Designing a minibinder against a Neisseria shayeganii PRTase-CE domain-containing protein

The starting design was a 66-residue minibinder with three helices, directed at a PRTase-CE domain-containing protein from Neisseria shayeganii. All structures and binding effects here were predicted by computation, and none was measured.

Target sequence, possibly a single domain of the protein: MSGKRIFQKNSSLSEWKYQLKNGGFNSILRFSPITTNNSQGESGSTVYRSLSPIIATNEYSLKNEDVEIIILIDDILGSGKQFLNEFAPNFFLKEKLNDKLVIYSPIVAYSKGIEAVNKQYPNLHILPIEIVSEKSNLFFGDPQAKFRNDQINTLQVAKNFFQSMQQNYGSEKSDYWFGYENACLPIVFEWGCPNQAPHILWMKNSPSHSNWKQLFFRRA

Starting design: MRILAVSITREDFKEQLGFSDEQAERAMRLVERIKRENGDYLSLEDHLLIAVFAAVTLWEDRRDER

Folding the sequences together gives this model.
Amino acid sequence: MSGKRIFQKNSSLSEWKYQLKNGGFNSILRFSPITTNNSQGESGSTVYRSLSPIIATNEYSLKNEDVEIIILIDDILGSGKQFLNEFAPNFFLKEKLNDKLVIYSPIVAYSKGIEAVNKQYPNLHILPIEIVSEKSNLFFGDPQAKFRNDQINTLQVAKNFFQSMQQNYGSEKSDYWFGYENACLPIVFEWGCPNQAPHILWMKNSPSHSNWKQLFFRRA
Amino acid sequence: MRILAVSITREDFKEQLGFSDEQAERAMRLVERIKRENGDYLSLEDHLLIAVFAAVTLWEDRRDER
């Protein structure tokens, strides 16, 4: 080919979306979910299954790895442990990075997870839409910034109140009251609430709290 | 408090992908075109398009340097 760029300035956004939807990039790239065993199930597979109405997933599947680009799909990169300990070895990521361009594209990524994964796989490109840190925790940060104009409440008062609500509304002594690994991330996806969110956002009713109305469906 | 929103920046493209200033500017123009169509929300399709744009940009640079 002439070496012209695929994404030219004068091309329309709708043409690029059409090509994406109909397999127009399938000569050079494939998509693959992050698939791991964890207590919350396969988050990357759920996102990947949501792609079938949007793109021709059969045209982009890794059945044929005779391509130069692999894009890994996930919803959240957390600490990186799941990726490093389970997915990457089973995927043979080190070997694939030797001769392919691999981009890991979670929707949301923790900065420390990016650091951990890139420490072990420096040639892996990690491109999320949103990079978050512990500053995204509902109960972290400058107390003055979050309650600056409040004459009664402080961040610590709010945290203590939220903790006390577990006694009244939490159906279990779950480690998830402040979200998985205490991440307490105020994020909900259209397809479900991730477990990094505080449990009150995705908890179901229980026999002890039978009139509780679940706010958001739990991500599968 | 930050709710899930599109916050990817020019610096993210430069830091995560090694983009030049010109490449990062092109990427940000794509993001802004998408935002004009959808508001400040990115659909899953838009996310994939950004990821494909980035991958192809890196791949074409490697090809052209060979």

Helix 3 of the binder made most of the contacts, lying against a largely hydrophobic surface that included target F7, W16, I69, I71 and I103, and forming salt bridges with target K17 and R5. Helix 2 covered target L13 and W16, while helix 1 and the preceding loop ran along target H125 to E130. Each design below added one mutation to the template, meaning the best design up to that point, and was compared with it.

1. I3E replaced an isoleucine in the binder's opening loop that had no lasting contact with the target. With this swap, the binder was predicted to bind much like the template. The glutamate found no steady partner either, which probably explains why the added charge mattered so little.

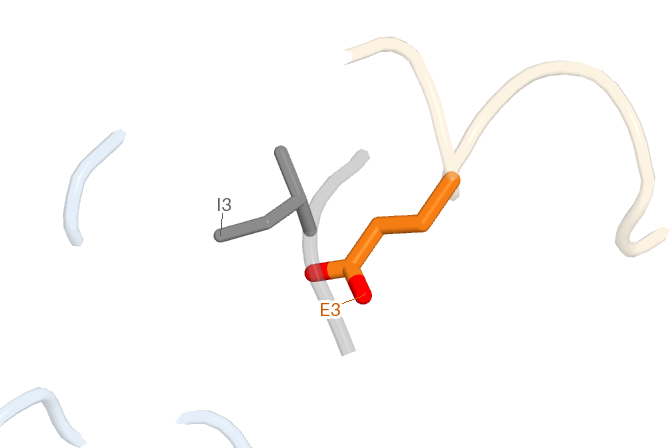
I3E, with the old binder overlaid on the new pose, the old side chain gray and the new one orange; target residues, blue in these close-ups, are too distant to be drawn here. The close-ups each come from a single predicted structure, whose polar contacts are dashed; some don't hold up in repeat predictions, and the text doesn't count them.

2. A55V enlarged a helix 3 alanine that sat against target I69, I71 and I103. The computed effect on binding was neutral, and the template stayed. Valine kept those neighbors and also reached target L101, so this hydrophobic patch apparently had room for a little more bulk without rewarding it.

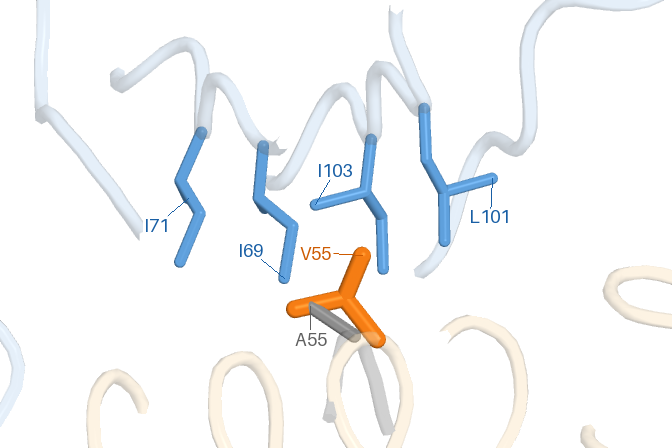
A55V with target I69, I71, L101 and I103.

3. A55F put an aromatic ring at the same position, facing the same isoleucines. The model suggested that it severely hindered recognition of the target. No reliable pose emerged, so the ring's contacts are unknown. Since valine was tolerated, phenylalanine was probably too large for the space.

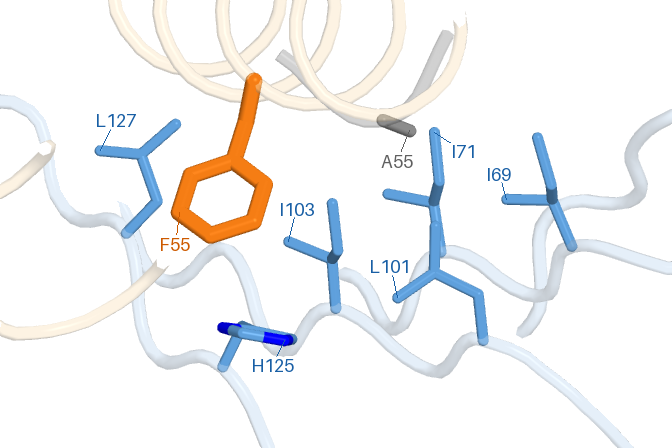
A55F, overlaid on the earlier design's pose, with target I69, I71, L101, I103, H125 and L127.

4. R2I changed an arginine in the opening loop that had no stable target partner. It left the binder about equally good in the prediction and was not kept. The isoleucine only grazed target V188, presumably burying too little surface to help.

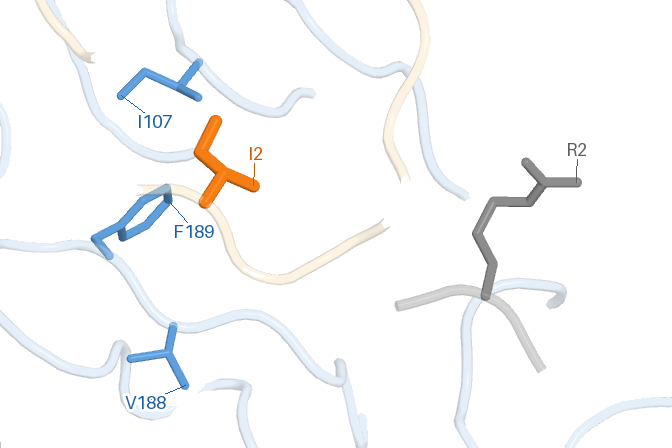
R2I, with the old binder overlaid on the new pose, near target I107, V188 and F189.

5. E37K reversed the charge of a helix 2 glutamate that rested on target L13. With this mutation, the complex was expected to be less stable. The lysine lost that contact and lay near target K17, so repulsion between positive charges is a likely cause.

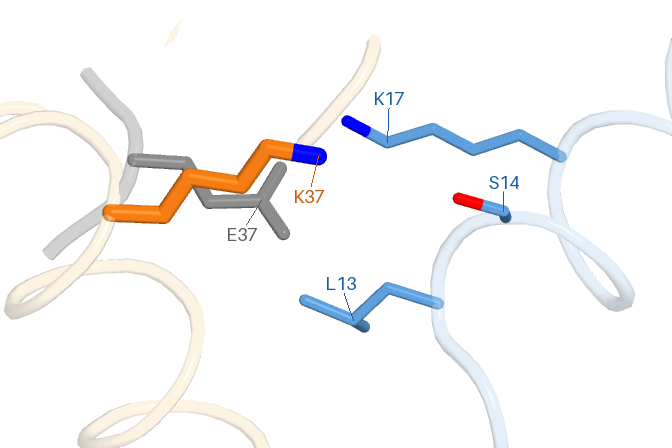
E37K with target L13, S14 and K17.

6. A51L lengthened a helix 3 alanine that only brushed target I71, I103, S105 and L127. The swap gave a stronger predicted binder, which became the template. Leucine settled against target I71 and S105, and in helix 1, binder Q16 and L17 gained contacts with target L127 and I103, respectively. Some contacts elsewhere were lost, but the larger nonpolar side chain probably filled space that alanine had left empty.

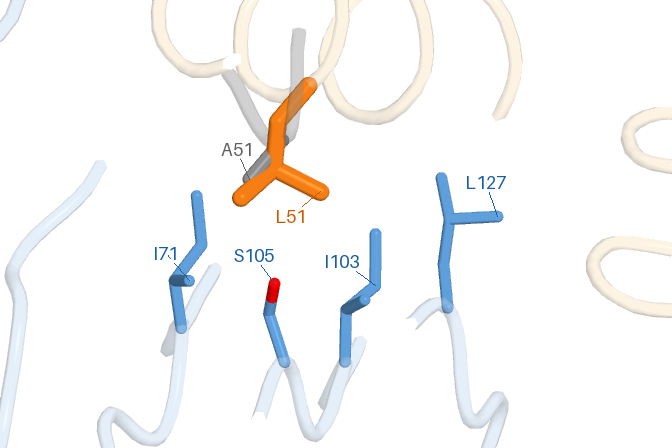
A51L with target I71, I103, S105 and L127.

7. E60Y replaced a helix 3 glutamate that lay against target R5, formed a salt bridge with it and hydrogen-bonded to the backbone of target I6. The predicted effect on binding was strongly negative. Tyrosine made none of these interactions and merely skimmed target S2 and G3. The site seems to need a carboxylate, which can pair with a charge and accept a backbone hydrogen bond at once.

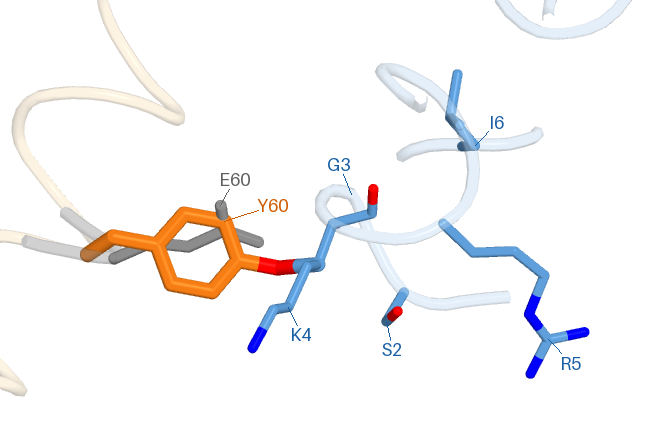
E60Y with target S2, G3, K4, R5 and I6.

8. L49A shortened a helix 3 leucine nestled against target F7, W16 and K17. According to the model, this greatly impaired recognition. Alanine lost F7 and hardly reached target W16, K17 and L20, probably leaving a hollow in the interface.

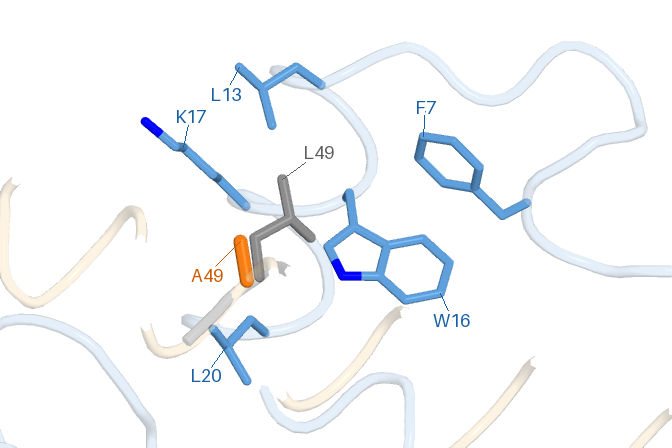
L49A with target F7, L13, W16, K17 and L20.

9. L49Y exchanged that same leucine, beside target F7, W16 and K17, for a larger aromatic residue. It left the binder weaker in the prediction, though less so than alanine had. Tyrosine lay against target W16, K17 and L20 but missed F7. Its bulk may have recovered some packing, while its flat ring and hydroxyl suited the site less well than leucine.

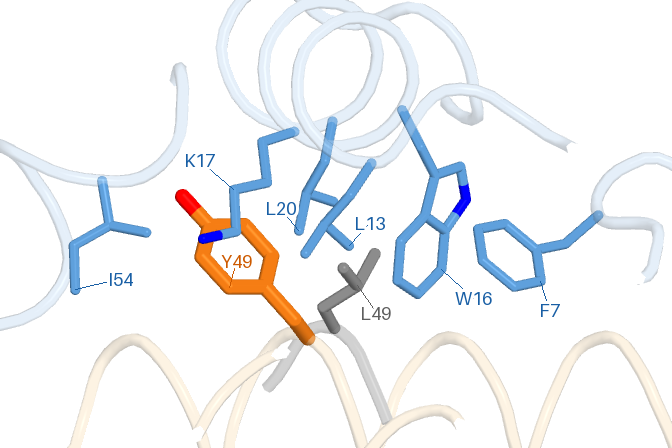
L49Y with target F7, L13, W16, K17, L20 and I54.

10. D12I replaced a helix 1 aspartate that made only glancing contact with target L127. The resulting complex was predicted to be more stable, and this design, carrying A51L and D12I, became the template. Isoleucine contacted target L127 and I131, and binder Q16 gained a hydrogen bond to the backbone of target I126. A nonpolar side chain probably suited these aliphatic neighbors better, since it could cover them without stripping water from a charge.

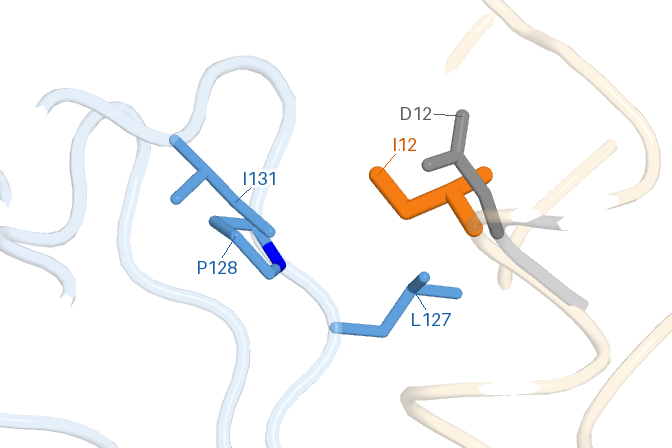
D12I with target L127, P128 and I131.

11. L48Y changed a helix 3 leucine that rested on the target's L51. With tyrosine swapped in, modelled binding was about the same, and the template stayed. The ring kept that contact and added target I55, but binder I12 lost target L127 and binder L49 lost target F7. The gains and losses may have cancelled.

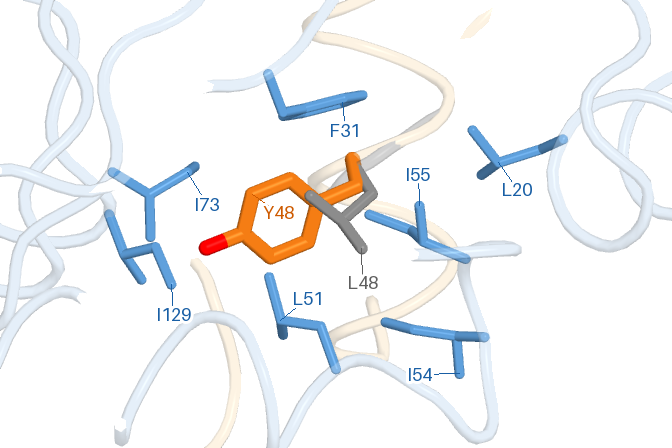
L48Y with target L20, F31, L51, I54, I55, I73 and I129.

12. L58S put a small polar residue in place of a helix 3 leucine lying on target L101 and H125. The computed effect on binding was negative. Serine had no persistent target contact, and binder I12 and Q16 lost their interactions with target L127 and I126, respectively. Leucine probably both buried surface and helped steady this side of the interface.

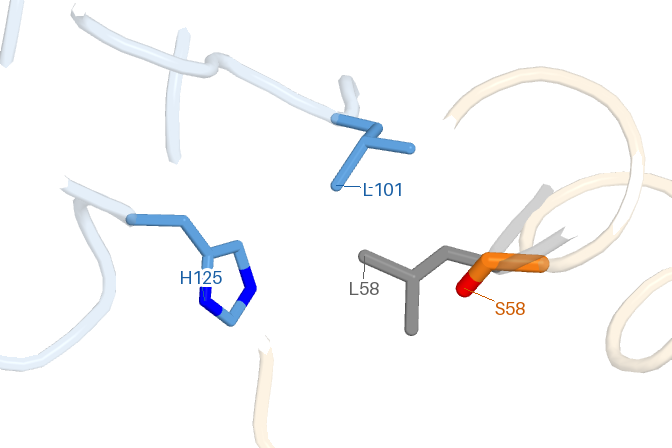
L58S with target L101 and H125.

13. L44V trimmed a helix 3 leucine that touched target L51 and I54. The model suggested little effect on recognition, and the mutation was not kept. Valine retained only I54, while binder L48 picked up target I55, perhaps making up the difference.

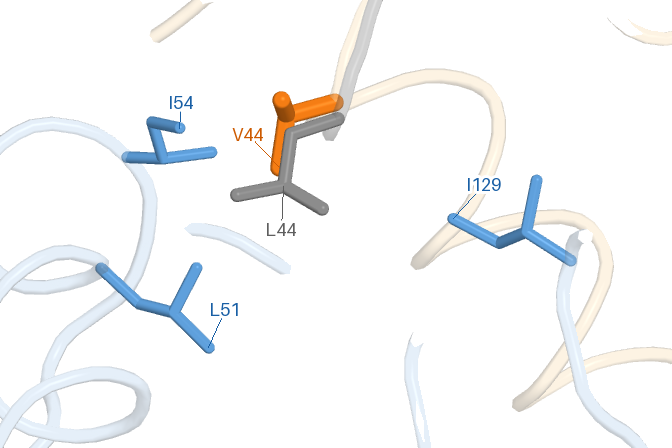
L44V with target L51, I54 and I129.

14. N38Q extended a helix 2 asparagine that scarcely reached target K17. It left the binder about as good as the template in the prediction and was not carried forward. Glutamine formed a hydrogen bond with K17, but such a bond may gain little when it merely replaces bonds to water.

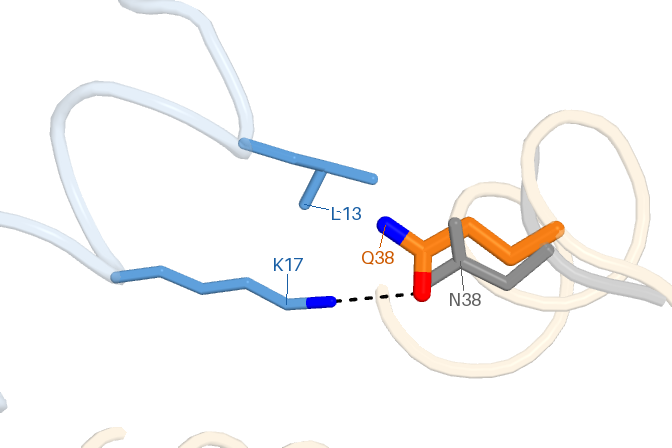
N38Q with target L13 and K17.

15. L49T placed threonine where the binder's leucine met target F7, W16 and K17. With it, the complex was expected to be far less stable. Threonine made only faint contact with target L13, W16, K17 and L20, and new hydrogen bonds from the binder's opening loop did not rescue the design. Together with alanine and tyrosine, this suggests that the site needs leucine's reach and shape, as none of the replacements kept its contact with F7.

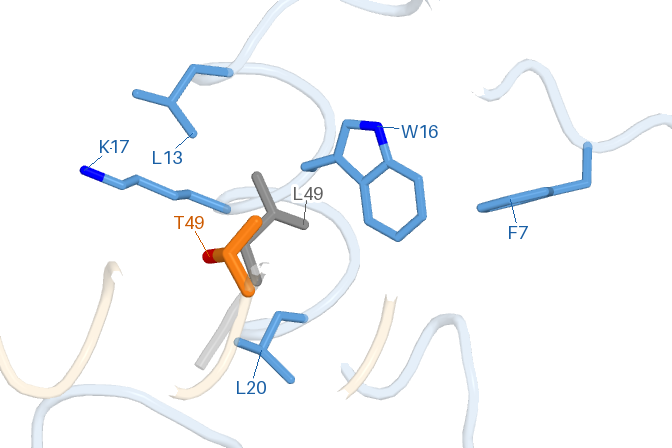
L49T with target F7, L13, W16, K17 and L20.

16. R62M replaced a helix 3 arginine that lightly touched target L101 and H125. After the swap, predicted binding was essentially unchanged, and the template stayed. Methionine made no steady contact, so the position probably lay too far out for a nonpolar side chain to help.

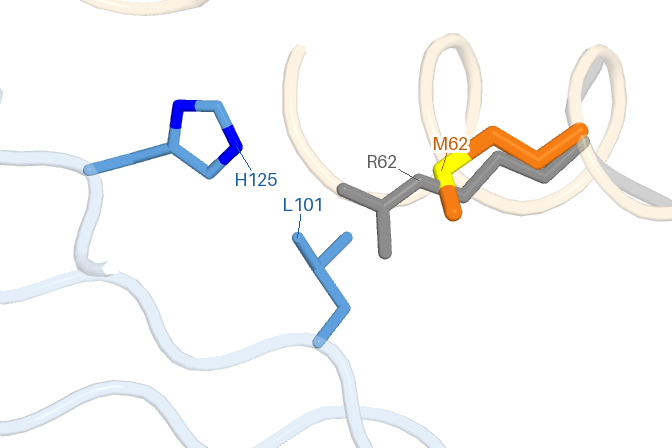
R62M with target L101 and H125.

The best design overall was design 10, carrying A51L and D12I. It was predicted to bind far better than the starting design, and its interface was modelled with confidence.

Final design: MRILAVSITREIFKEQLGFSDEQAERAMRLVERIKRENGDYLSLEDHLLILVFAAVTLWEDRRDER

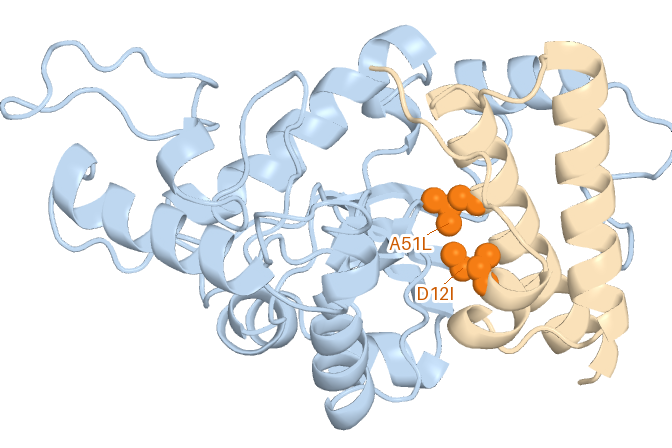
The whole final complex, with the target pale blue, the binder pale orange and the side chains that differ from the start shown as orange spheres.

For this target, the predictions favored well-fitted aliphatic side chains: binder L49 against target F7, W16 and K17, binder L51 against target I71 and S105, binder L58 against target L101 and H125, and binder I12 against target L127 and I131. Both gains came from putting such a side chain where the original had only grazed a hydrophobic surface. The predictions also favored glutamate at binder position 60, paired with target R5, and a small residue, alanine or valine, at position 55. Binder positions 2, 3, 38, 44, 48 and 62 tolerated the mutations tried without benefit. The changes to avoid, by these predictions, were a bulky ring at 55, smaller or aromatic residues at 49, a small polar residue at 58, loss of the acid at 60, and a positive charge at 37 beside target K17.